A binder for this SgcJ/EcaC family oxidoreductase faces a mixed chemical problem. The site combines aromatic and aliphatic side chains, a strand with backbone groups available for hydrogen bonding, and charged residues that are costly to take out of water without a partner.

Target sequence: MSHDSDRVAAVARAWSAAATPWDADALAALYSTDALLFGGRAGHSVGVAEIGEYFRSYDGVIQSGSLDLFNQRIARIGETALLAQGFCTFAFVLAGGRDTRSVLRATWLLDWGDGRTLIRAHHFSPVPEAPPLGD

The starting design was a 79-residue minibinder: GELPDFDFDSEEDRRRIQRLLERNGFYISSSNEDDAEDFVAAVAFQYFFSFGPPGPLPSSSAEERAALNRFLRTLARRQ

All structures and outcomes described here are computed predictions, and none was checked by experiment. Each variant was made by changing the template, meaning the best binder so far.

## Variant 1: S29K, G52L

S29K with G52L was strongly disfavored by the calculation. Binder S29 had hydrogen-bonded to target R98 and D99, while binder G52 made a backbone hydrogen bond with target G40. The variant could not be placed reliably. Glycine allows loop conformations that leucine resists, and lysine cannot mimic serine's short reach, so either change could have been responsible.

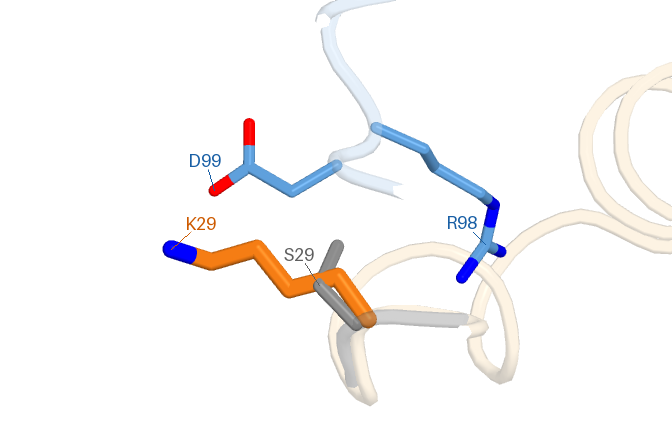
S29K near target R98 and D99, overlaid on the template's pose, with the old side chain gray, the new one orange and target residues blue. Here and below, any dashes link polar atoms that lie close in one sampled model; the discussion ignores those that don't recur across predictions.

## Variant 2: S30Q, Q46W, F49M

Together, S30Q, Q46W and F49M made the design far less likely to bind, by the model. Binder F49 had nestled among target Y58, F90, F92 and F124. On the same helix, the binder's second, Q46 had hydrogen-bonded to target S102 and the R101 backbone, whereas loop residue S30 only grazed target R98. No dependable complex emerged, perhaps because aromatic packing and polar pairing were disturbed at once.

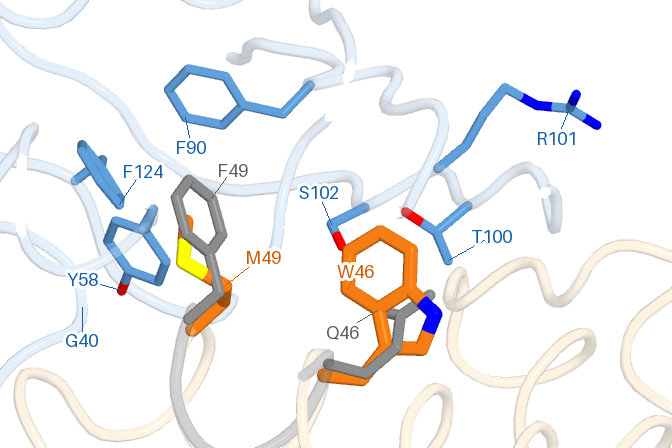
F49M and Q46W on the template's pose, with target Y58, F90, R101, S102 and F124.

## Variant 3: N24Q, F45Y

The calculation strongly disfavored N24Q with F45Y. Binder N24, in the first helix, had no persistent target contact, but F45, in the second, lay against target Y58, V61, I62, F92 and L94. The binding mode became uncertain. Burying a hydroxyl in that largely nonpolar patch is the likelier cause, though it was not tested alone.

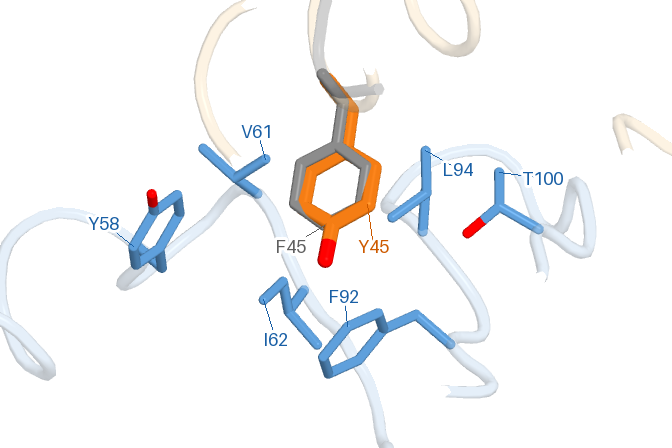
F45Y among target Y58, V61, I62, F92 and L94.

## Variant 4: F39E, S50Y, P53V

By the model, binding was much less likely with F39E, S50Y and P53V. Binder F39 had rested against target R98, S50 had skimmed the target around L104 and P126, and P53 had brushed target A42. No reliable placement remained. Tyrosine may have been too large for the space serine occupied, but the other changes could also have contributed.

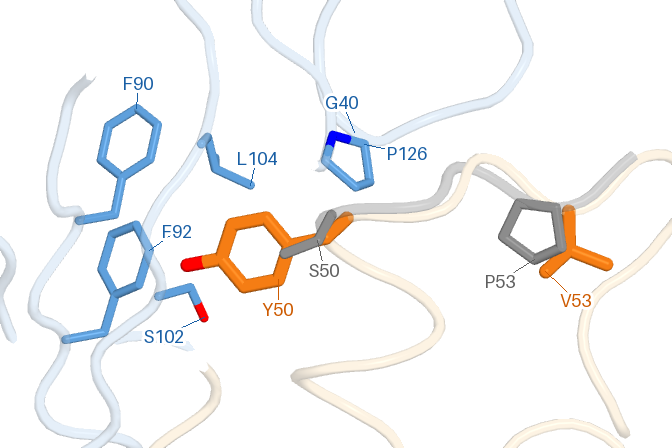
S50Y and P53V with target G40, S102, L104 and P126.

## Variant 5: Y27Q, Q46R, F48N

The combination of Y27Q, Q46R and F48N was heavily disfavored by the calculation. Y27, on the binder's strand, had paired its backbone with target R101 and packed against that residue, while binder F48 lightly touched target G40, R41 and Y58. The model found no convincing arrangement. An arginine may also have been too long to reproduce the hydrogen bonds of binder Q46.

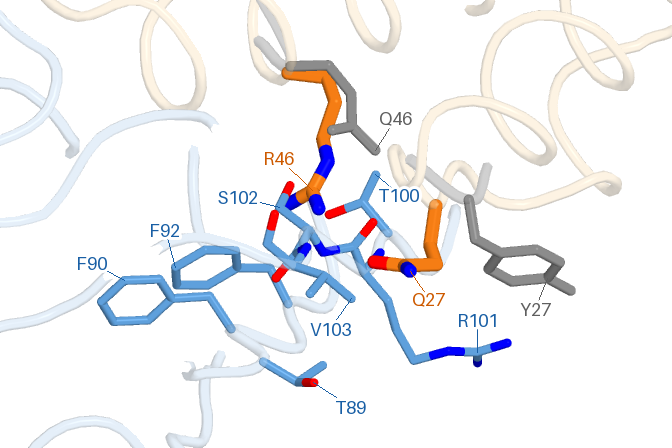
Y27Q and Q46R on the template's pose, beside target T100, R101, S102 and V103.

## Variant 6: F39Q, F45R

With F39Q and F45R, the design was far less likely to bind, by the model. The binder lost the ring beside target R98 and the ring facing target V61, I62 and L94, and its position became uncertain. A charge in that greasy patch would be expensive, consistent with the result for the variant carrying F45Y.

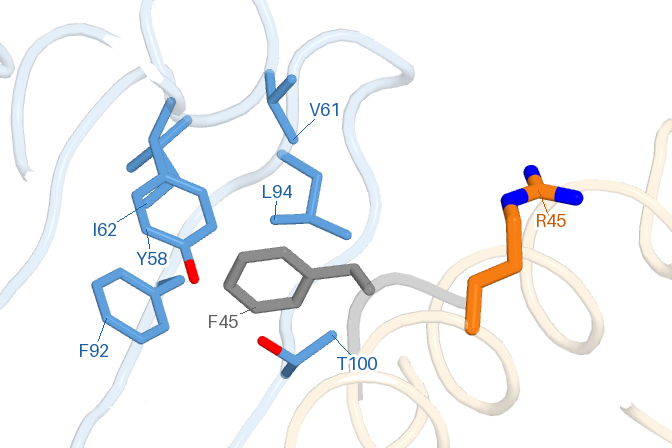
F45R on the template's pose, among target Y58, V61, I62, F92 and L94.

## Variant 7: S50A

S50A alone was favored by the calculation and became the template. The serine, late in the second helix, had made glancing contact with target S102, L104, S125 and P126; alanine still brushed L104 and P126. No new contact explains the gain. Alanine's greater helix propensity, or removal of a hydroxyl from nonpolar surroundings, might account for it.

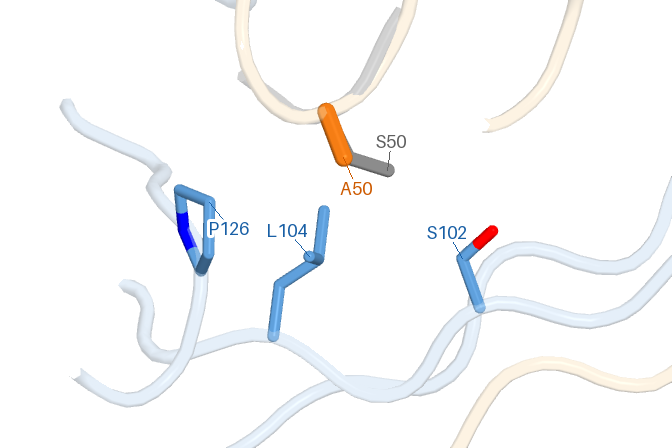
S50A beside target S102, L104 and P126.

## Variant 8: F49L

On the new template, F49L was strongly disfavored by the calculation. The phenylalanine had contacted target Y58, F90, F92 and F124, and with leucine no trustworthy complex was predicted. This isolated change suggested that hydrophobicity was insufficient, and that the pocket needed the size or flat face of a ring.

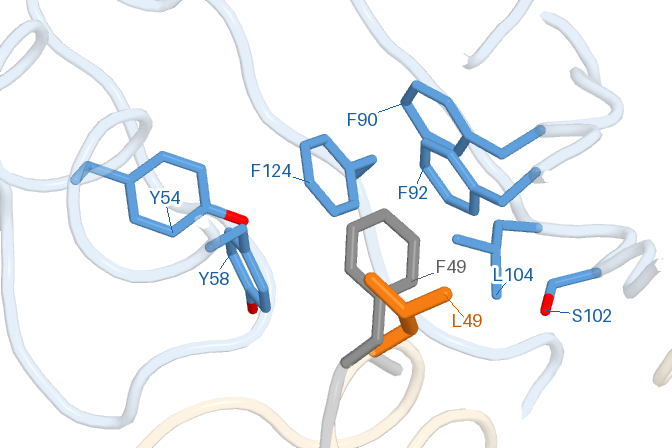
F49L on the template's pose, with target Y58, F90, F92 and F124.

## Variant 9: G25W

G25W made binding much less likely, by the model. This glycine, in the loop before the binder's strand, had formed a backbone hydrogen bond with target V103. Tryptophan left the docking unresolved, possibly because its bulk prevented the backbones from approaching closely.

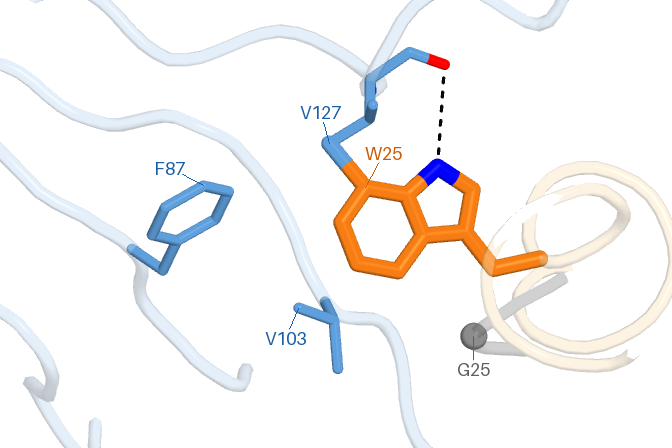
G25W near target F87, V103 and V127.

## Variant 10: D38S, F49M

The calculation heavily disfavored D38S with F49M. Binder D38 had formed a salt bridge with target R98, and binder F49 had filled the aromatic pocket. The variant had no well-defined placement. Given the F49L result, losing the ring could have sufficed, so the cost of D38S remained unknown.

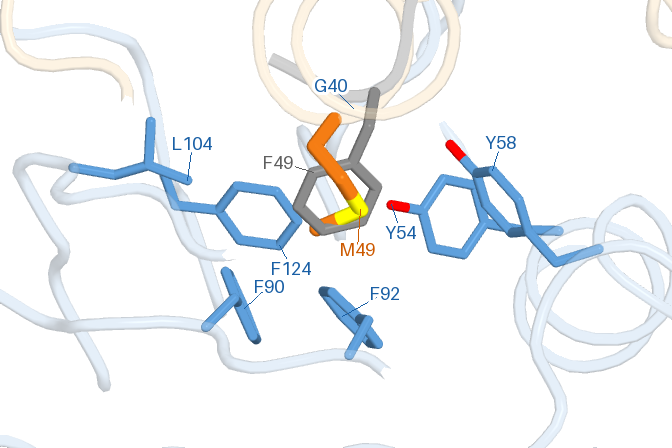
F49M among target Y54, Y58, F90, F92 and F124.

## Variant 11: G25D, I28V

G25D with I28V was about as likely to bind as the template, by the model, and was not carried forward. Binder D25 kept the backbone bond to target V103 and added packing there, while V28, like the isoleucine, only skimmed target R98, D99 and T100. Contacts shifted elsewhere, including new packing of binder L57 against target R41, without net benefit. Position 25 apparently did not require glycine, which points to size as tryptophan's difficulty.

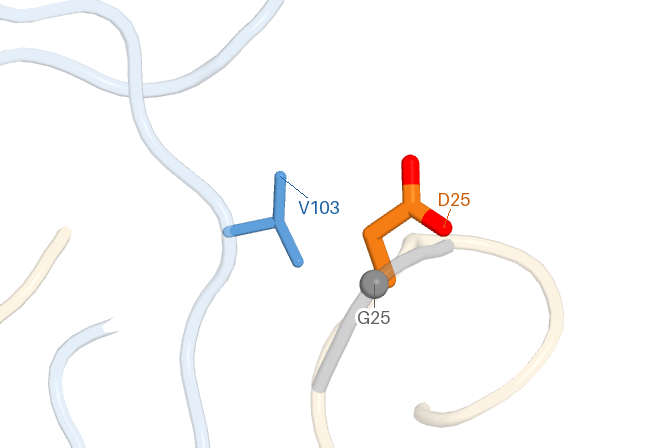
G25D beside target V103.

## Variant 12: Y27E, S29R, Q46S

Y27E, S29R and Q46S were together strongly disfavored by the calculation. The original residues all lay along the target's strand: binder Y27 at target R101, binder S29 at target R98 and D99, and binder Q46 at target T100 and R101. No credible complex remained, suggesting that backbone pairing needs support from the surrounding side chains.

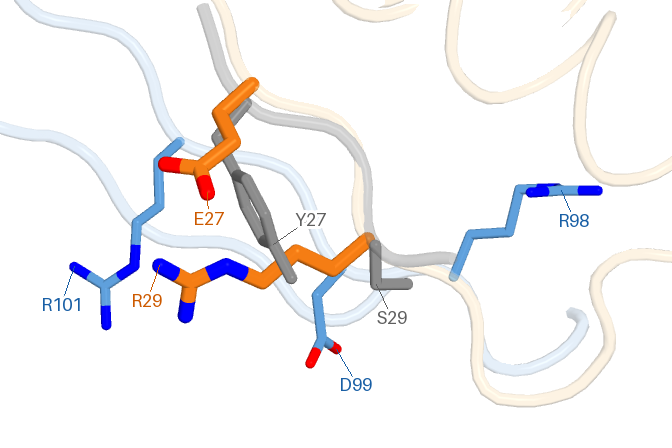
S29R and Y27E with target R98, D99 and R101.

## Variant 13: F49V

By the model, F49V left the design far less likely to bind. The ring that had met target Y58, F90, F92 and F124 was gone, and the binder could not be positioned with confidence. Valine is shorter than leucine and less suited to a helix, and it presumably underfilled the pocket.

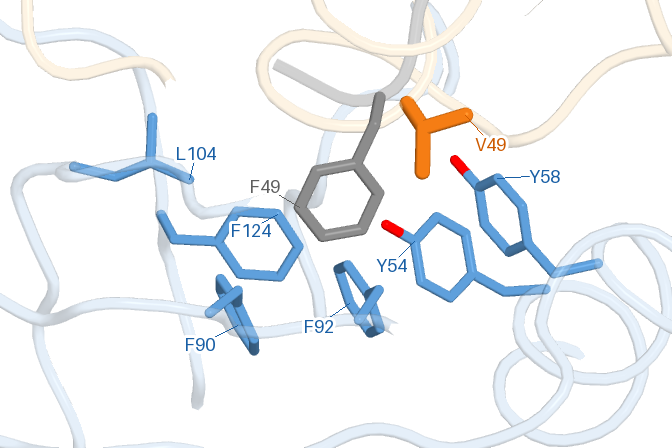
F49V on the template's pose, with target Y58, F90, F92 and F124.

## Variant 14: S30R, F51L, L75A

The calculation strongly disfavored S30R, F51L and L75A as a set. Binder F51 had packed against target P126, whereas leucine merely grazed target G40. Binder R30 stayed marginal to target R98, and binder position 75 had no lasting target contact before or after. Binder R78 also lost its packing against target E129. Poorer cover of the proline or a shifted third helix could explain the result.

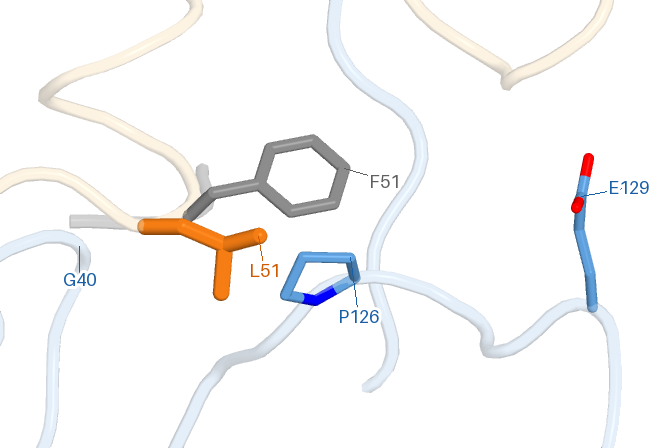
F51L with target G40, P126 and E129.

## Variant 15: Y27N, D38A, F39L

Binding became much less likely, by the model, with Y27N, D38A and F39L. These removed the binder's ring beside target R101 and both the carboxylate and ring beside target R98. The predicted geometry was unreliable, and the losses at the two arginines could not be separated.

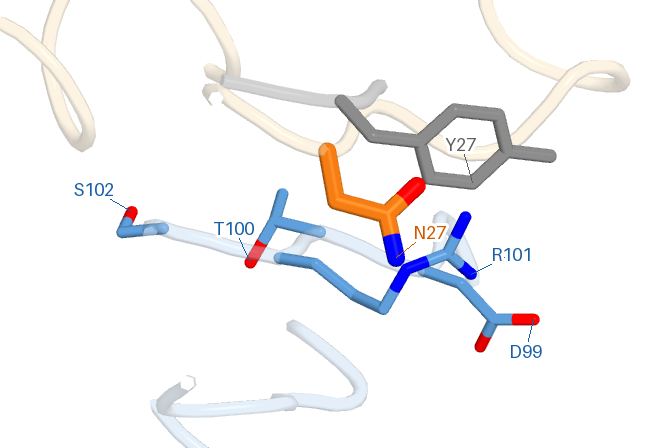
Y27N on the template's pose, near target D99, T100, R101 and S102.

## Variant 16: D38N, P53Y

D38N with P53Y was favored by the calculation, and both joined S50A in the template. Binder N38, in the second helix, exchanged the salt bridge to target R98 for a hydrogen bond and also bonded to the backbone of target G96. Binder loop position 53 had no persistent target contact as either residue. The new bonds offer a plausible explanation, although replacing proline might have helped indirectly.

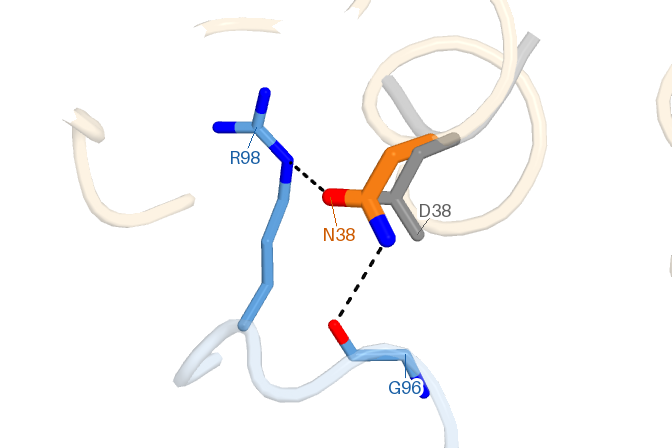
D38N with target G96 and R98.

## Variant 17: F26Y, S29Q

F26Y and S29Q together were heavily disfavored by the calculation. F26, on the binder's strand, had lain against target S102 and L104, and binder S29 had hydrogen-bonded to target R98 and D99. The model could not settle on a complex. The added hydroxyl may have fitted poorly, or glutamine may have overshot the backbone that serine reached.

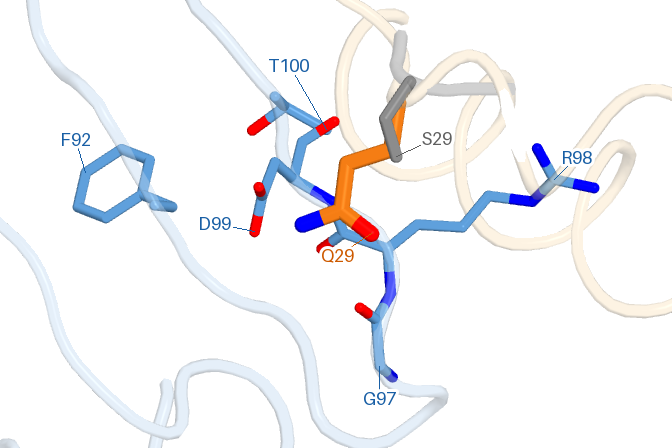
S29Q on the template's pose, near target G97, R98, D99 and T100.

## Variant 18: A41E, A42D, F48D

A41E, A42D and F48D made the design more likely to bind, by the model, and all entered the template. The two alanines in the second helix had made little or no target contact; binder E41 and D42 now formed salt bridges with target R98. Binder D48 traded packing against target R41 and Y58 for a salt bridge with R41.

Binder F45 gained contact with target T100, and binder Q46 regained its bond to target S102. Meanwhile, target R98 lost its contacts with binder S29 and F39, and target G96 its bond to binder N38. Charge complementarity probably outweighed these losses, though no single change can be credited.

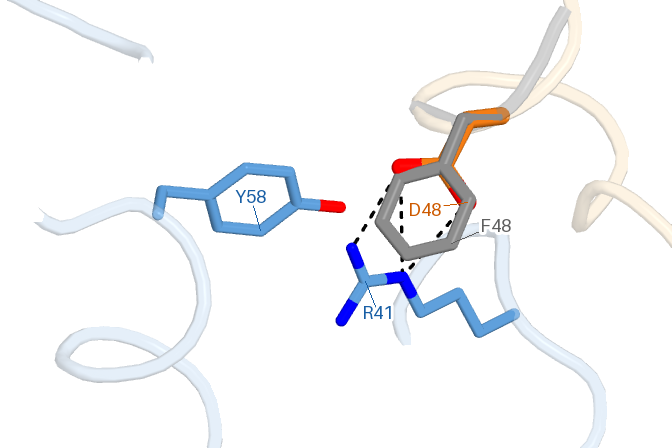
F48D with target R41 and Y58.

## Variant 19: A50K, Q79F

The calculation strongly disfavored A50K with Q79F. Binder A50 had lightly touched target G40, L104 and P126, while the binder's terminal Q79 had no stable target contact. No reliable docking was found. Crowding at position 50 would fit the results with lysine, tyrosine and alanine alike, although only alanine was tested alone.

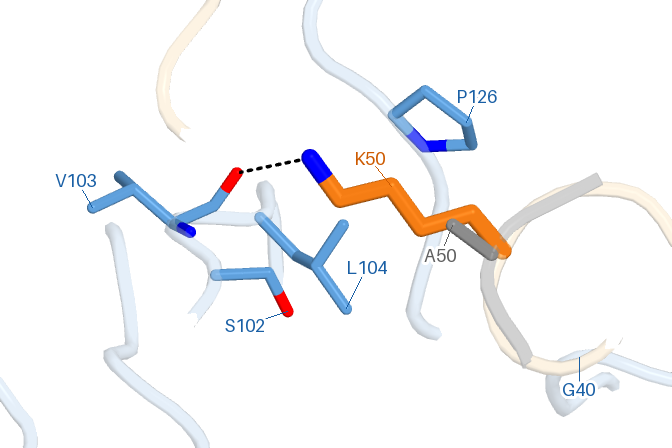
A50K near target G40, S102, L104 and P126.

## The final design

The best design was variant 18, carrying D38N, A41E, A42D, F48D, S50A and P53Y. By the model, it was far more likely to bind than the starting design, and its interface was predicted with confidence.

Final sequence: GELPDFDFDSEEDRRRIQRLLERNGFYISSSNEDDAENFVEDVAFQYDFAFGYPGPLPSSSAEERAALNRFLRTLARRQ

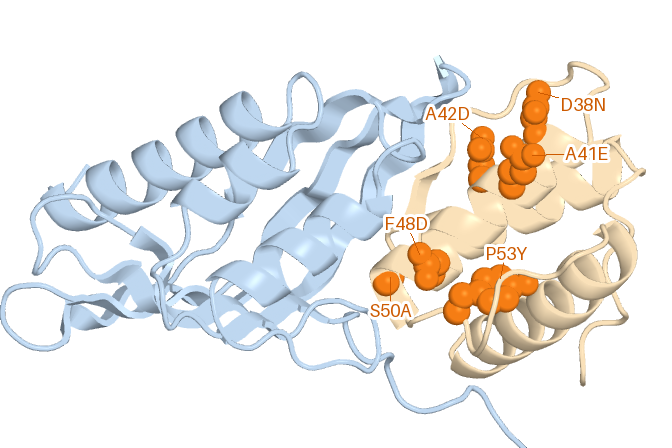
The final complex, with the target pale blue, the binder pale orange and side chains that differ from the start as orange spheres.

The predictions favor a hydrophobic center with phenylalanines at binder positions 45 and 49, the first facing target Y58, V61, I62, F92 and L94, and the second among target Y58, F90, F92 and F124. Binder F26 and F51 extend this packing to target L104 and P126, respectively. Alongside, binder G25, Y27 and S29 pair their backbones with target V103, R101 and D99, supported by hydrogen bonds from binder Q46, while binder G52 pairs with target G40.

At the rim, the predictions favor polar and oppositely charged partners: binder N38, E41 and D42 for target R98, binder D48 for target R41, and binder R78 for target E129. They prefer alanine at binder position 50, and argue directly against smaller aliphatic residues at 49 and tryptophan at 25. Less certainly, because those changes came in combinations, they also discourage added polarity at 45, large residues at 50, and replacing Y27, S29 or Q46.